Researcher: The target is a bacterial P-II family nitrogen regulatory protein, with the sequence MTYHKAKKVVIIAEKMLSEKICRIIDASGARGYTVVPAGGRGAHHKHYTSERASVVDDFATVRIEVVVNNKTTAEEIGNQVVEQCFDKYSGIVYLEDVEVLRPGKFGGK

The starting design is a 77-residue minibinder: MSREVIVLFREGGKTIKLRFRAALELYSVESDSGRVEVEQLSDNKRRYRINNFVIILEEDPNGRLRVIFFEKKPRSS

Folding the sequences together gives this model.
């Protein structure tokens, strides 16, 4: 087992967009993605520093996570999602560096 | 290990891309649409405001960056 560098793409969007977003991910050739249901952790911390406490509609929001091996694919997914899905509807994409454990040769390289 | 966060969102019909790296440094802003306001919230948390968008990043002891809060105020149509 060895650790490999990867990019995690996190997409937070309205639930109605989830199939369109998954199609974008599929078209990129990405593998290993997950969809977190609307009842999970909708938008993350909704603490505002402004005049109101934020209200998160967890039932209308989906979090989609996909892990890809290179930055170019990750950014392309993000660009396509933002361009195709977030014109009329609010959403965000963010990319984080992650390490993934994959089967590999033993003996420690 | 280098740690980076890239954030993408849409503002005024264009895509805005922000790139953050270790020490909570915002080092790249593509399609700059305004000033970035920065507020240090604690030793390892920093808030960034870009127009109607707010992001809080956290750096853990290993130098890993995470998005722990975001908000984009909706624009009325």
């Amino acid at each position: 087992m060895t650790y490999h560098k990867a990019k995690k793409v996190v997409i937070i969007a309205e639930k109605m967009l989830s199939e369109k977003i998954c199609r974008i991910i599929d078209a990129s050739g990405a593998r290993g993605y997950t969809v977190v249901p609307a009842g999970g952790r909708g938008a993350h911390h909704k603490h505002y520093t402004s005049e109101r406490a934020s209200v998160v509609d967890d039932f209308a929001t989906v979090r989609i996570e996909v892990v890809v091996n290179n930055k170019t694919t990750a950014e392309e997914i993000g660009n396509q999602v933002v361009e195709q899905c977030f014109d009329k509807y609010s959403g965000i994409v963010y990319l984080e560096d992650v390490e993934v454990l994959r089967p590999g040769k033993f003996g420690g390289k | 290990m280098s740690r980076e966060v890239i954030v993408l969102f849409r503002e005024g019909g264009k895509t805005i891309k922000l790139r953050f790296r270790a020490a909570l440094e915002l080092y790249s802003v593509e399609s700059d649409s305004g000033r970035v306001e920065v507020e240090q919230l604690s030793d390892n948390k920093r808030r960034y405001r870009i127009n109607n968008f707010v992001i809080i990043l956290e750096e853990d002891p290993n130098g890993r960056l995470r998005v722990i809060f975001f908000e984009k105020k909706p624009r009325s149509s």

Where do they meet?

Modeller: The binder's first strand pairs with the target strand running from Ile92 to Asp97. Its side chains also reach the target's neighbouring helix, including Lys71, Glu75 and Val82, while its seventh strand meets target Tyr48, Ile92 and Tyr94. All structures and outcomes here are computed, and none has been tested experimentally.

Researcher: Binder Ile6, in the first strand, lies against target Glu75 and Leu95 and hydrogen-bonds to Leu95 backbone to backbone. What does Ile6→Pro do?

Modeller: It is predicted to be very harmful, and no reliable complex emerges. Proline lacks an amide hydrogen and fits poorly in strands, so it probably disrupts the pairing.

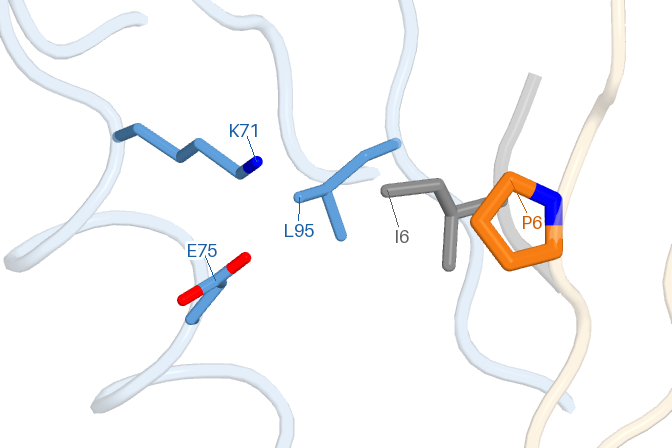
Ile6→Pro near target Lys71, Glu75 and Leu95, with the old side chain gray, the new one orange and target residues blue. In every panel, a dashed line is a polar contact in that particular model; the description keeps to bonds found in a majority of the models.

Researcher: What about Glu4→Ala with Leu8→Val? Glu4 forms a salt bridge with target Lys71 and backbone hydrogen bonds with Asp97. Leu8 touches target Val93 and pairs with its backbone.

Modeller: This variant ranks far lower than the start, with no dependable placement. Losing the charge or shortening the leucine could be responsible.

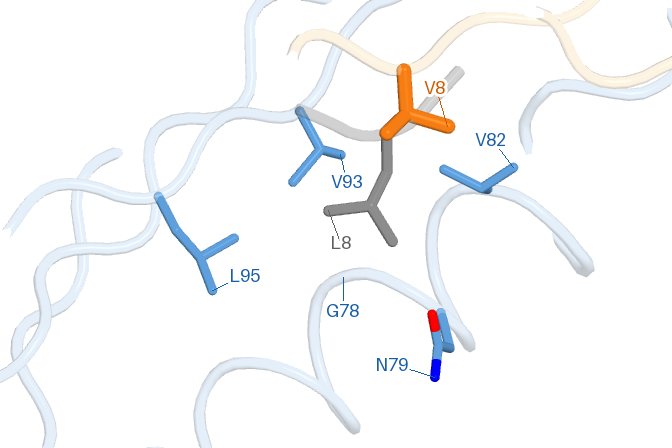
Leu8→Val with target Gly78, Val82, Val93 and Leu95.

Researcher: And Leu8→Ile alone, at that same contact with target Val93?

Modeller: It is predicted to be harmless but no gain, so leucine stays. Isoleucine keeps the backbone pairing and leans on target Gly78 and Val82. Its similar size and hydrophobicity probably let it stand in.

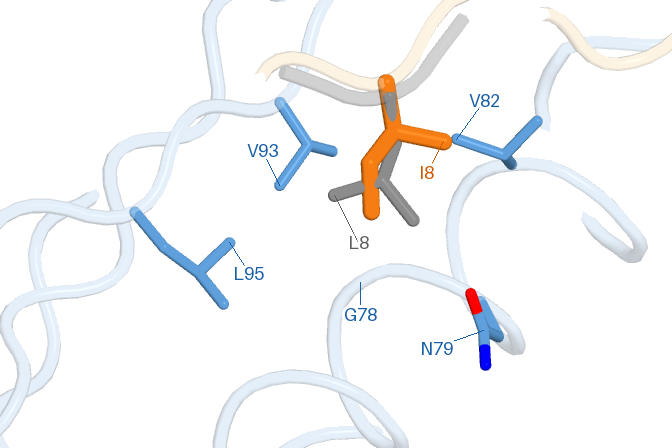
Leu8→Ile beside target Gly78, Val82 and Val93.

Researcher: How does Leu8→Tyr fare with Arg10→Val? Leu8 meets target Val93, while Arg10 rests on target Val82 and Phe86 and forms a salt bridge with Asp87.

Modeller: The pair ranks far lower, and the binder finds no convincing position. Tyrosine may crowd the helix, and valine offers neither arginine's reach nor its charge, but the effects cannot be separated.

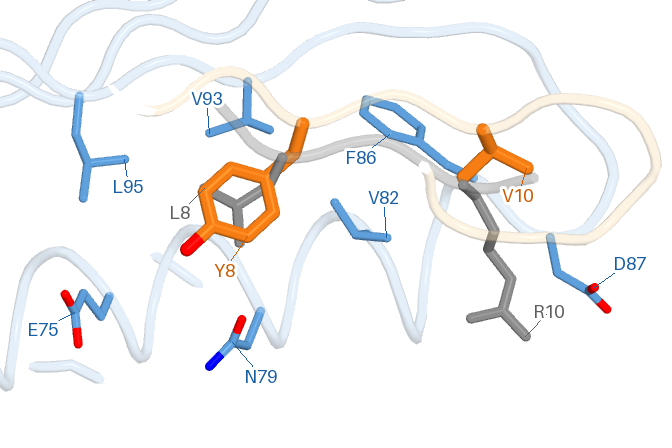
Leu8→Tyr and Arg10→Val with target Val82, Phe86, Asp87 and Val93.

Researcher: In the binder's seventh strand, Phe69 and Glu71 both touch target Tyr48, Glu71 also through a hydrogen bond. What about Phe69→Met with Glu71→Asp?

Modeller: The ranking hardly moves, and the starting design stays. Met69 only grazes target His47, and Asp71 has no lasting partner. The contacts with that target loop appear dispensable.

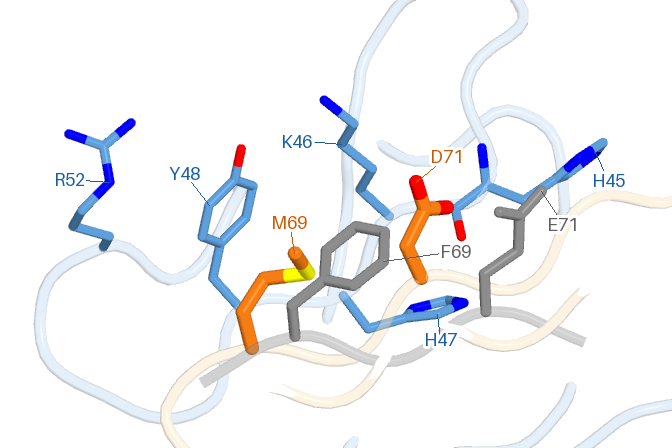
Phe69→Met and Glu71→Asp near target His47 and Tyr48.

Researcher: What happens with Arg35→Pro and Arg66→Met? Arg35 sits in a binder loop without a regular target contact, and Arg66, in the seventh strand, just brushes target Glu96.

Modeller: Together they are predicted to be helpful, and this becomes the best design so far. Neither new residue holds onto the target, and binder Glu4 loses its salt bridge to Lys71, so contacts do not explain the gain. Proline might stiffen the loop, but neither mutation can be credited alone.

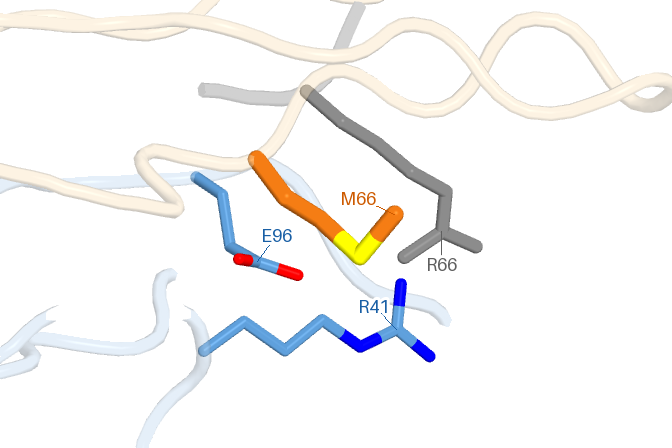
Arg66→Met with target Arg41 and Glu96.

Researcher: Building on that, what about Met1→Leu with Arg64→Ser? Met1, at the binder's tip, now only grazes target Glu99. Arg64, in the seventh strand, forms a salt bridge with target Glu96 but sits near the like-charged Lys8.

Modeller: They are predicted to be very harmful. Neither replacement keeps a steady contact, and binder Val5, Phe53 and Phe70 lose their packing on target Tyr94, Ile92 and Ile12, respectively. The interface seems to loosen broadly, and either mutation could be the cause.

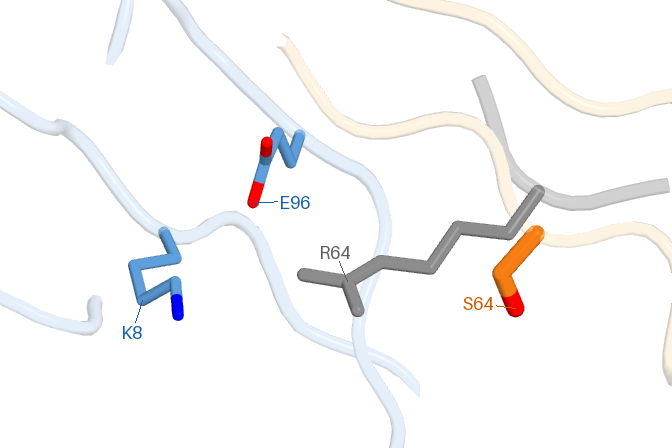
Arg64→Ser near target Lys8 and Glu96.

Researcher: In the best design so far, Leu8 nestles against target Gly78 and Val93. What does Leu8→Phe do?

Modeller: It ranks far lower. The ring keeps the backbone pairing and touches more of the target, adding Glu75, Asn79, Val82 and Leu95. Yet binder Val5, Phe53 and Phe70 lose contacts on the other face of the sheet. The ring may be too bulky for the rest to settle properly.

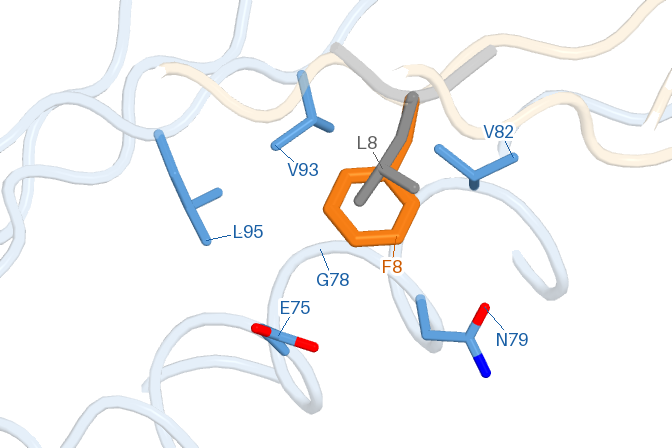
Leu8→Phe among target Glu75, Gly78, Asn79, Val82, Val93 and Leu95.

Researcher: And Arg64→His, replacing the arginine between target Lys8 and Glu96?

Modeller: That is predicted to be harmless, though it is not adopted. Histidine has no persistent contact, so losing the salt bridge may be offset by relief from repulsion. The bridge alone therefore seems unlikely to explain the earlier drop with Met1→Leu and Arg64→Ser.

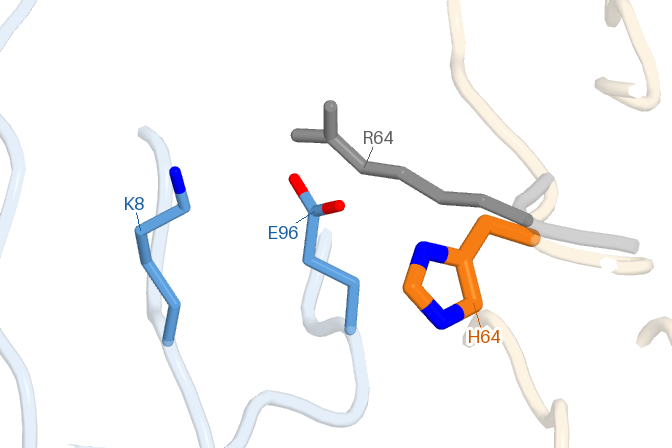
Arg64→His with target Lys8 and Glu96.

Researcher: Phe70, in the binder's seventh strand, covers target Ile12, Gly91 and Ile92. How does Phe70→Lys compare?

Modeller: It ranks lower. Lysine makes no stable contact, and the binder shifts, bringing its Leu65 against target Tyr94 and Glu96 while its Phe53 leaves Ile92. A flexible, charged side chain is probably a poor cover for this nonpolar patch.

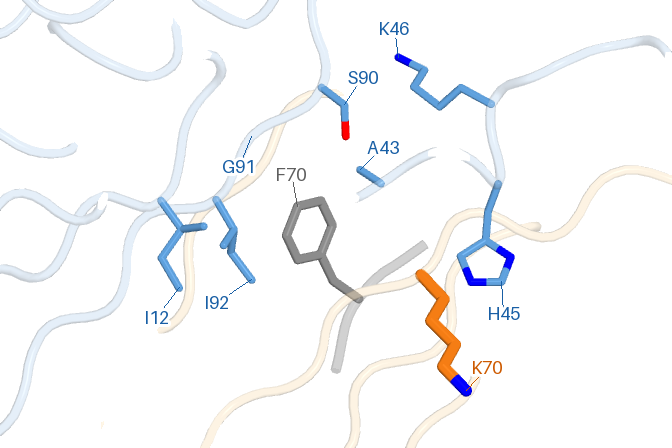
Phe70→Lys near target Ile12, Gly91 and Ile92.

Researcher: What about Leu8→Ala, where leucine meets target Gly78 and Val93?

Modeller: The mutation is predicted to be very harmful. The backbone bond to Val93 survives, but the side-chain packing disappears. Alanine probably leaves a gap, which together with the phenylalanine result suggests a narrow size preference.

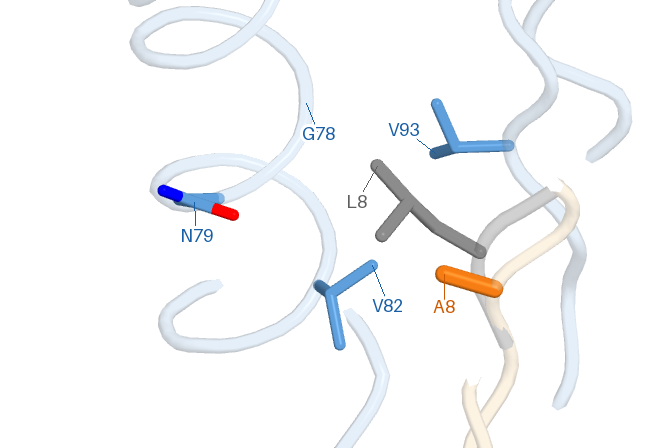
Leu8→Ala beside target Gly78 and Val93.

Researcher: And Met1→Ser, given methionine's light touch on target Glu99?

Modeller: This variant ranks lower. Serine has no regular partner, and binder Phe53 and Phe70 lose contact with target Ile92 and Ile12. The small local change does not explain that, though it raises the possibility that Met1→Leu contributes to the earlier drop.

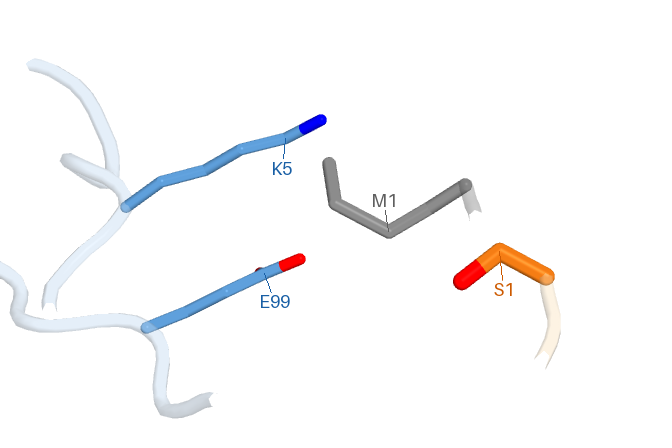
Met1→Ser with target Lys5 and Glu99.

Researcher: What comes of Glu58→Pro with Phe70→Met? Glu58, in the binder's sixth strand, has no steady target contact, while Phe70 lies on target Ile12, Gly91 and Ile92.

Modeller: The combination ranks far lower and yields no trustworthy complex. Proline could distort the binder's own sheet, or methionine could cover the patch less well than a ring.

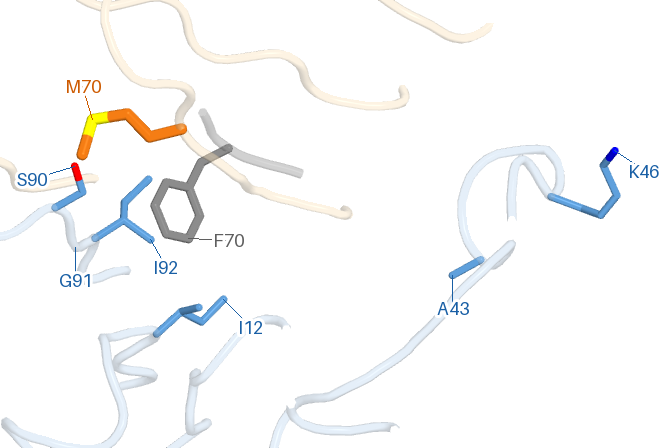
Phe70→Met near target Ile12, Gly91 and Ile92.

Researcher: Binder Glu71 now leans on target Lys46. What does Glu71→Gln do?

Modeller: It is predicted to be harmless, without displacing the best design so far. Glutamine keeps no steady contact and the binder shifts, which again suggests that this glutamate contributes little.

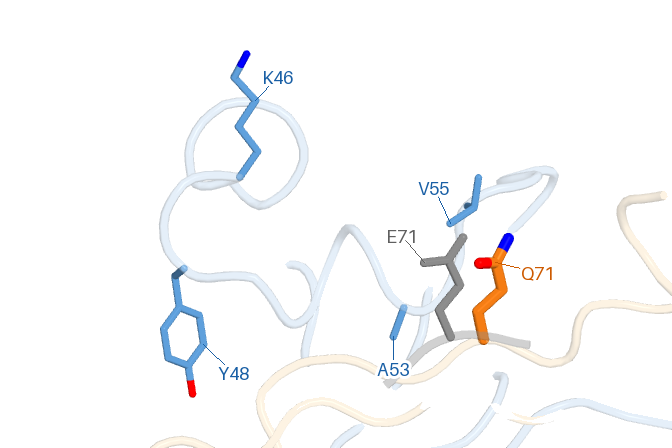
Glu71→Gln with target Lys46 and Tyr48.

Researcher: Suppose Glu71→Gln comes with Phe69→Asn. Glu71 touches target Lys46, and Phe69 has no consistent target contact in this design.

Modeller: That variant ranks far lower. Asn69 and Gln71 merely brush target His44 and His47, the binder moves, and its Phe53 and Phe70 lose packing on target Ile92 and Ile12. Since Glu71→Gln alone is tolerated, suspicion falls on asparagine, at least in this combination. It favors strands less than phenylalanine or methionine and may unsettle its neighbour Phe70.

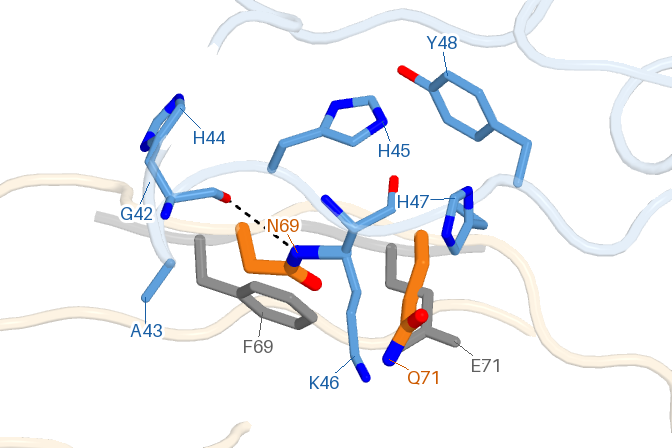
Phe69→Asn and Glu71→Gln near target His44, Lys46 and His47.

Researcher: What about Phe70→Tyr, over target Ile12, Gly91 and Ile92?

Modeller: It ranks about level, so phenylalanine stays. Tyrosine preserves those contacts and also reaches target His47, although binder Arg64 loses its salt bridge. The shared aromatic ring is probably what suits the patch.

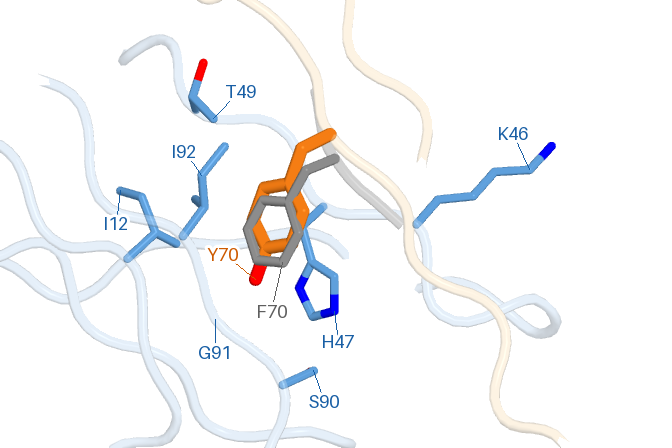
Phe70→Tyr with target Ile12, His47, Gly91 and Ile92.

Researcher: Val5, in the binder's first strand, rests against target Tyr94. How does Val5→Leu fare?

Modeller: It is predicted to be helpful and is carried forward. Leucine meets the same tyrosine. Its longer side chain may fit the ring more snugly, though no new partner accounts for the gain.

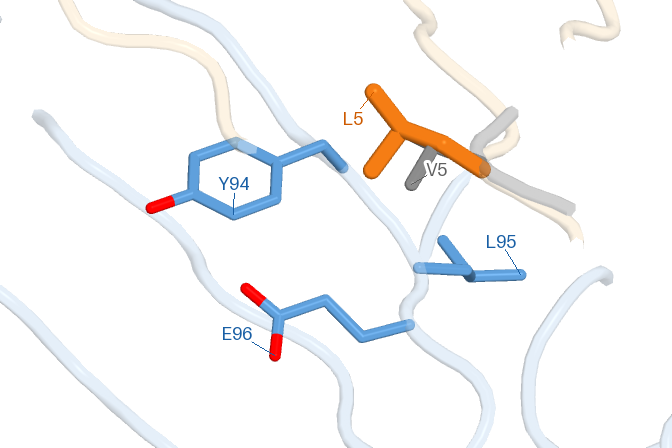
Val5→Leu beside target Tyr94, Leu95 and Glu96.

Researcher: Which design comes out best overall?

Modeller: The one carrying Val5→Leu, Arg35→Pro and Arg66→Met ranks far higher than the start and has a confidently predicted interface: MSRELIVLFREGGKTIKLRFRAALELYSVESDSGPVEVEQLSDNKRRYRINNFVIILEEDPNGRLMVIFFEKKPRSS

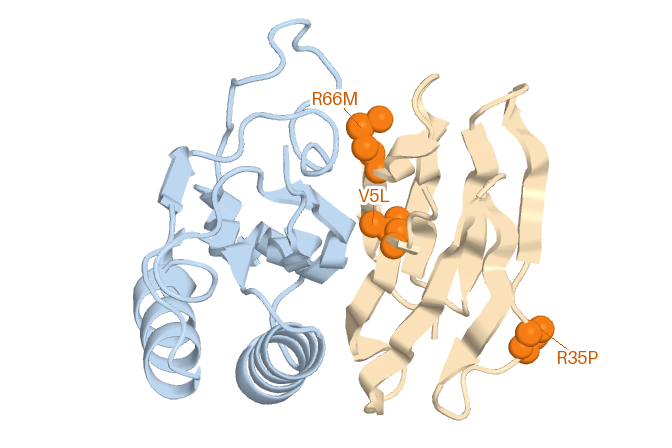
The final complex, with the target pale blue, the binder pale orange and side chains that differ from the start as orange spheres.

Researcher: What does this target want from a binder?

Modeller: The predictions favor a strand that pairs with target Val93 and Leu95 through binder positions 8 and 6, with hydrophobic side chains on both faces. Toward the helix, that means Ile6 and a medium aliphatic residue at position 8, leucine or isoleucine. On the other face, they favor leucine at position 5 against target Tyr94, and phenylalanine or tyrosine at position 70 over target Ile12, Gly91 and Ile92.

Around this core, the final model has salt bridges from binder Glu4 to target Lys7 and Lys71, Arg10 to target Asp87, and Lys17 and Arg19 to target Glu75, though none is tested alone. Binder Arg64 and Glu71 tolerate some substitution. Pro35 and Met66 are favored as a pair, and Met1 is worth keeping, for unclear reasons.

The predictions argue against proline in the pairing strand, a tiny or aromatic residue at position 8, lysine at position 70 and probably asparagine at position 69.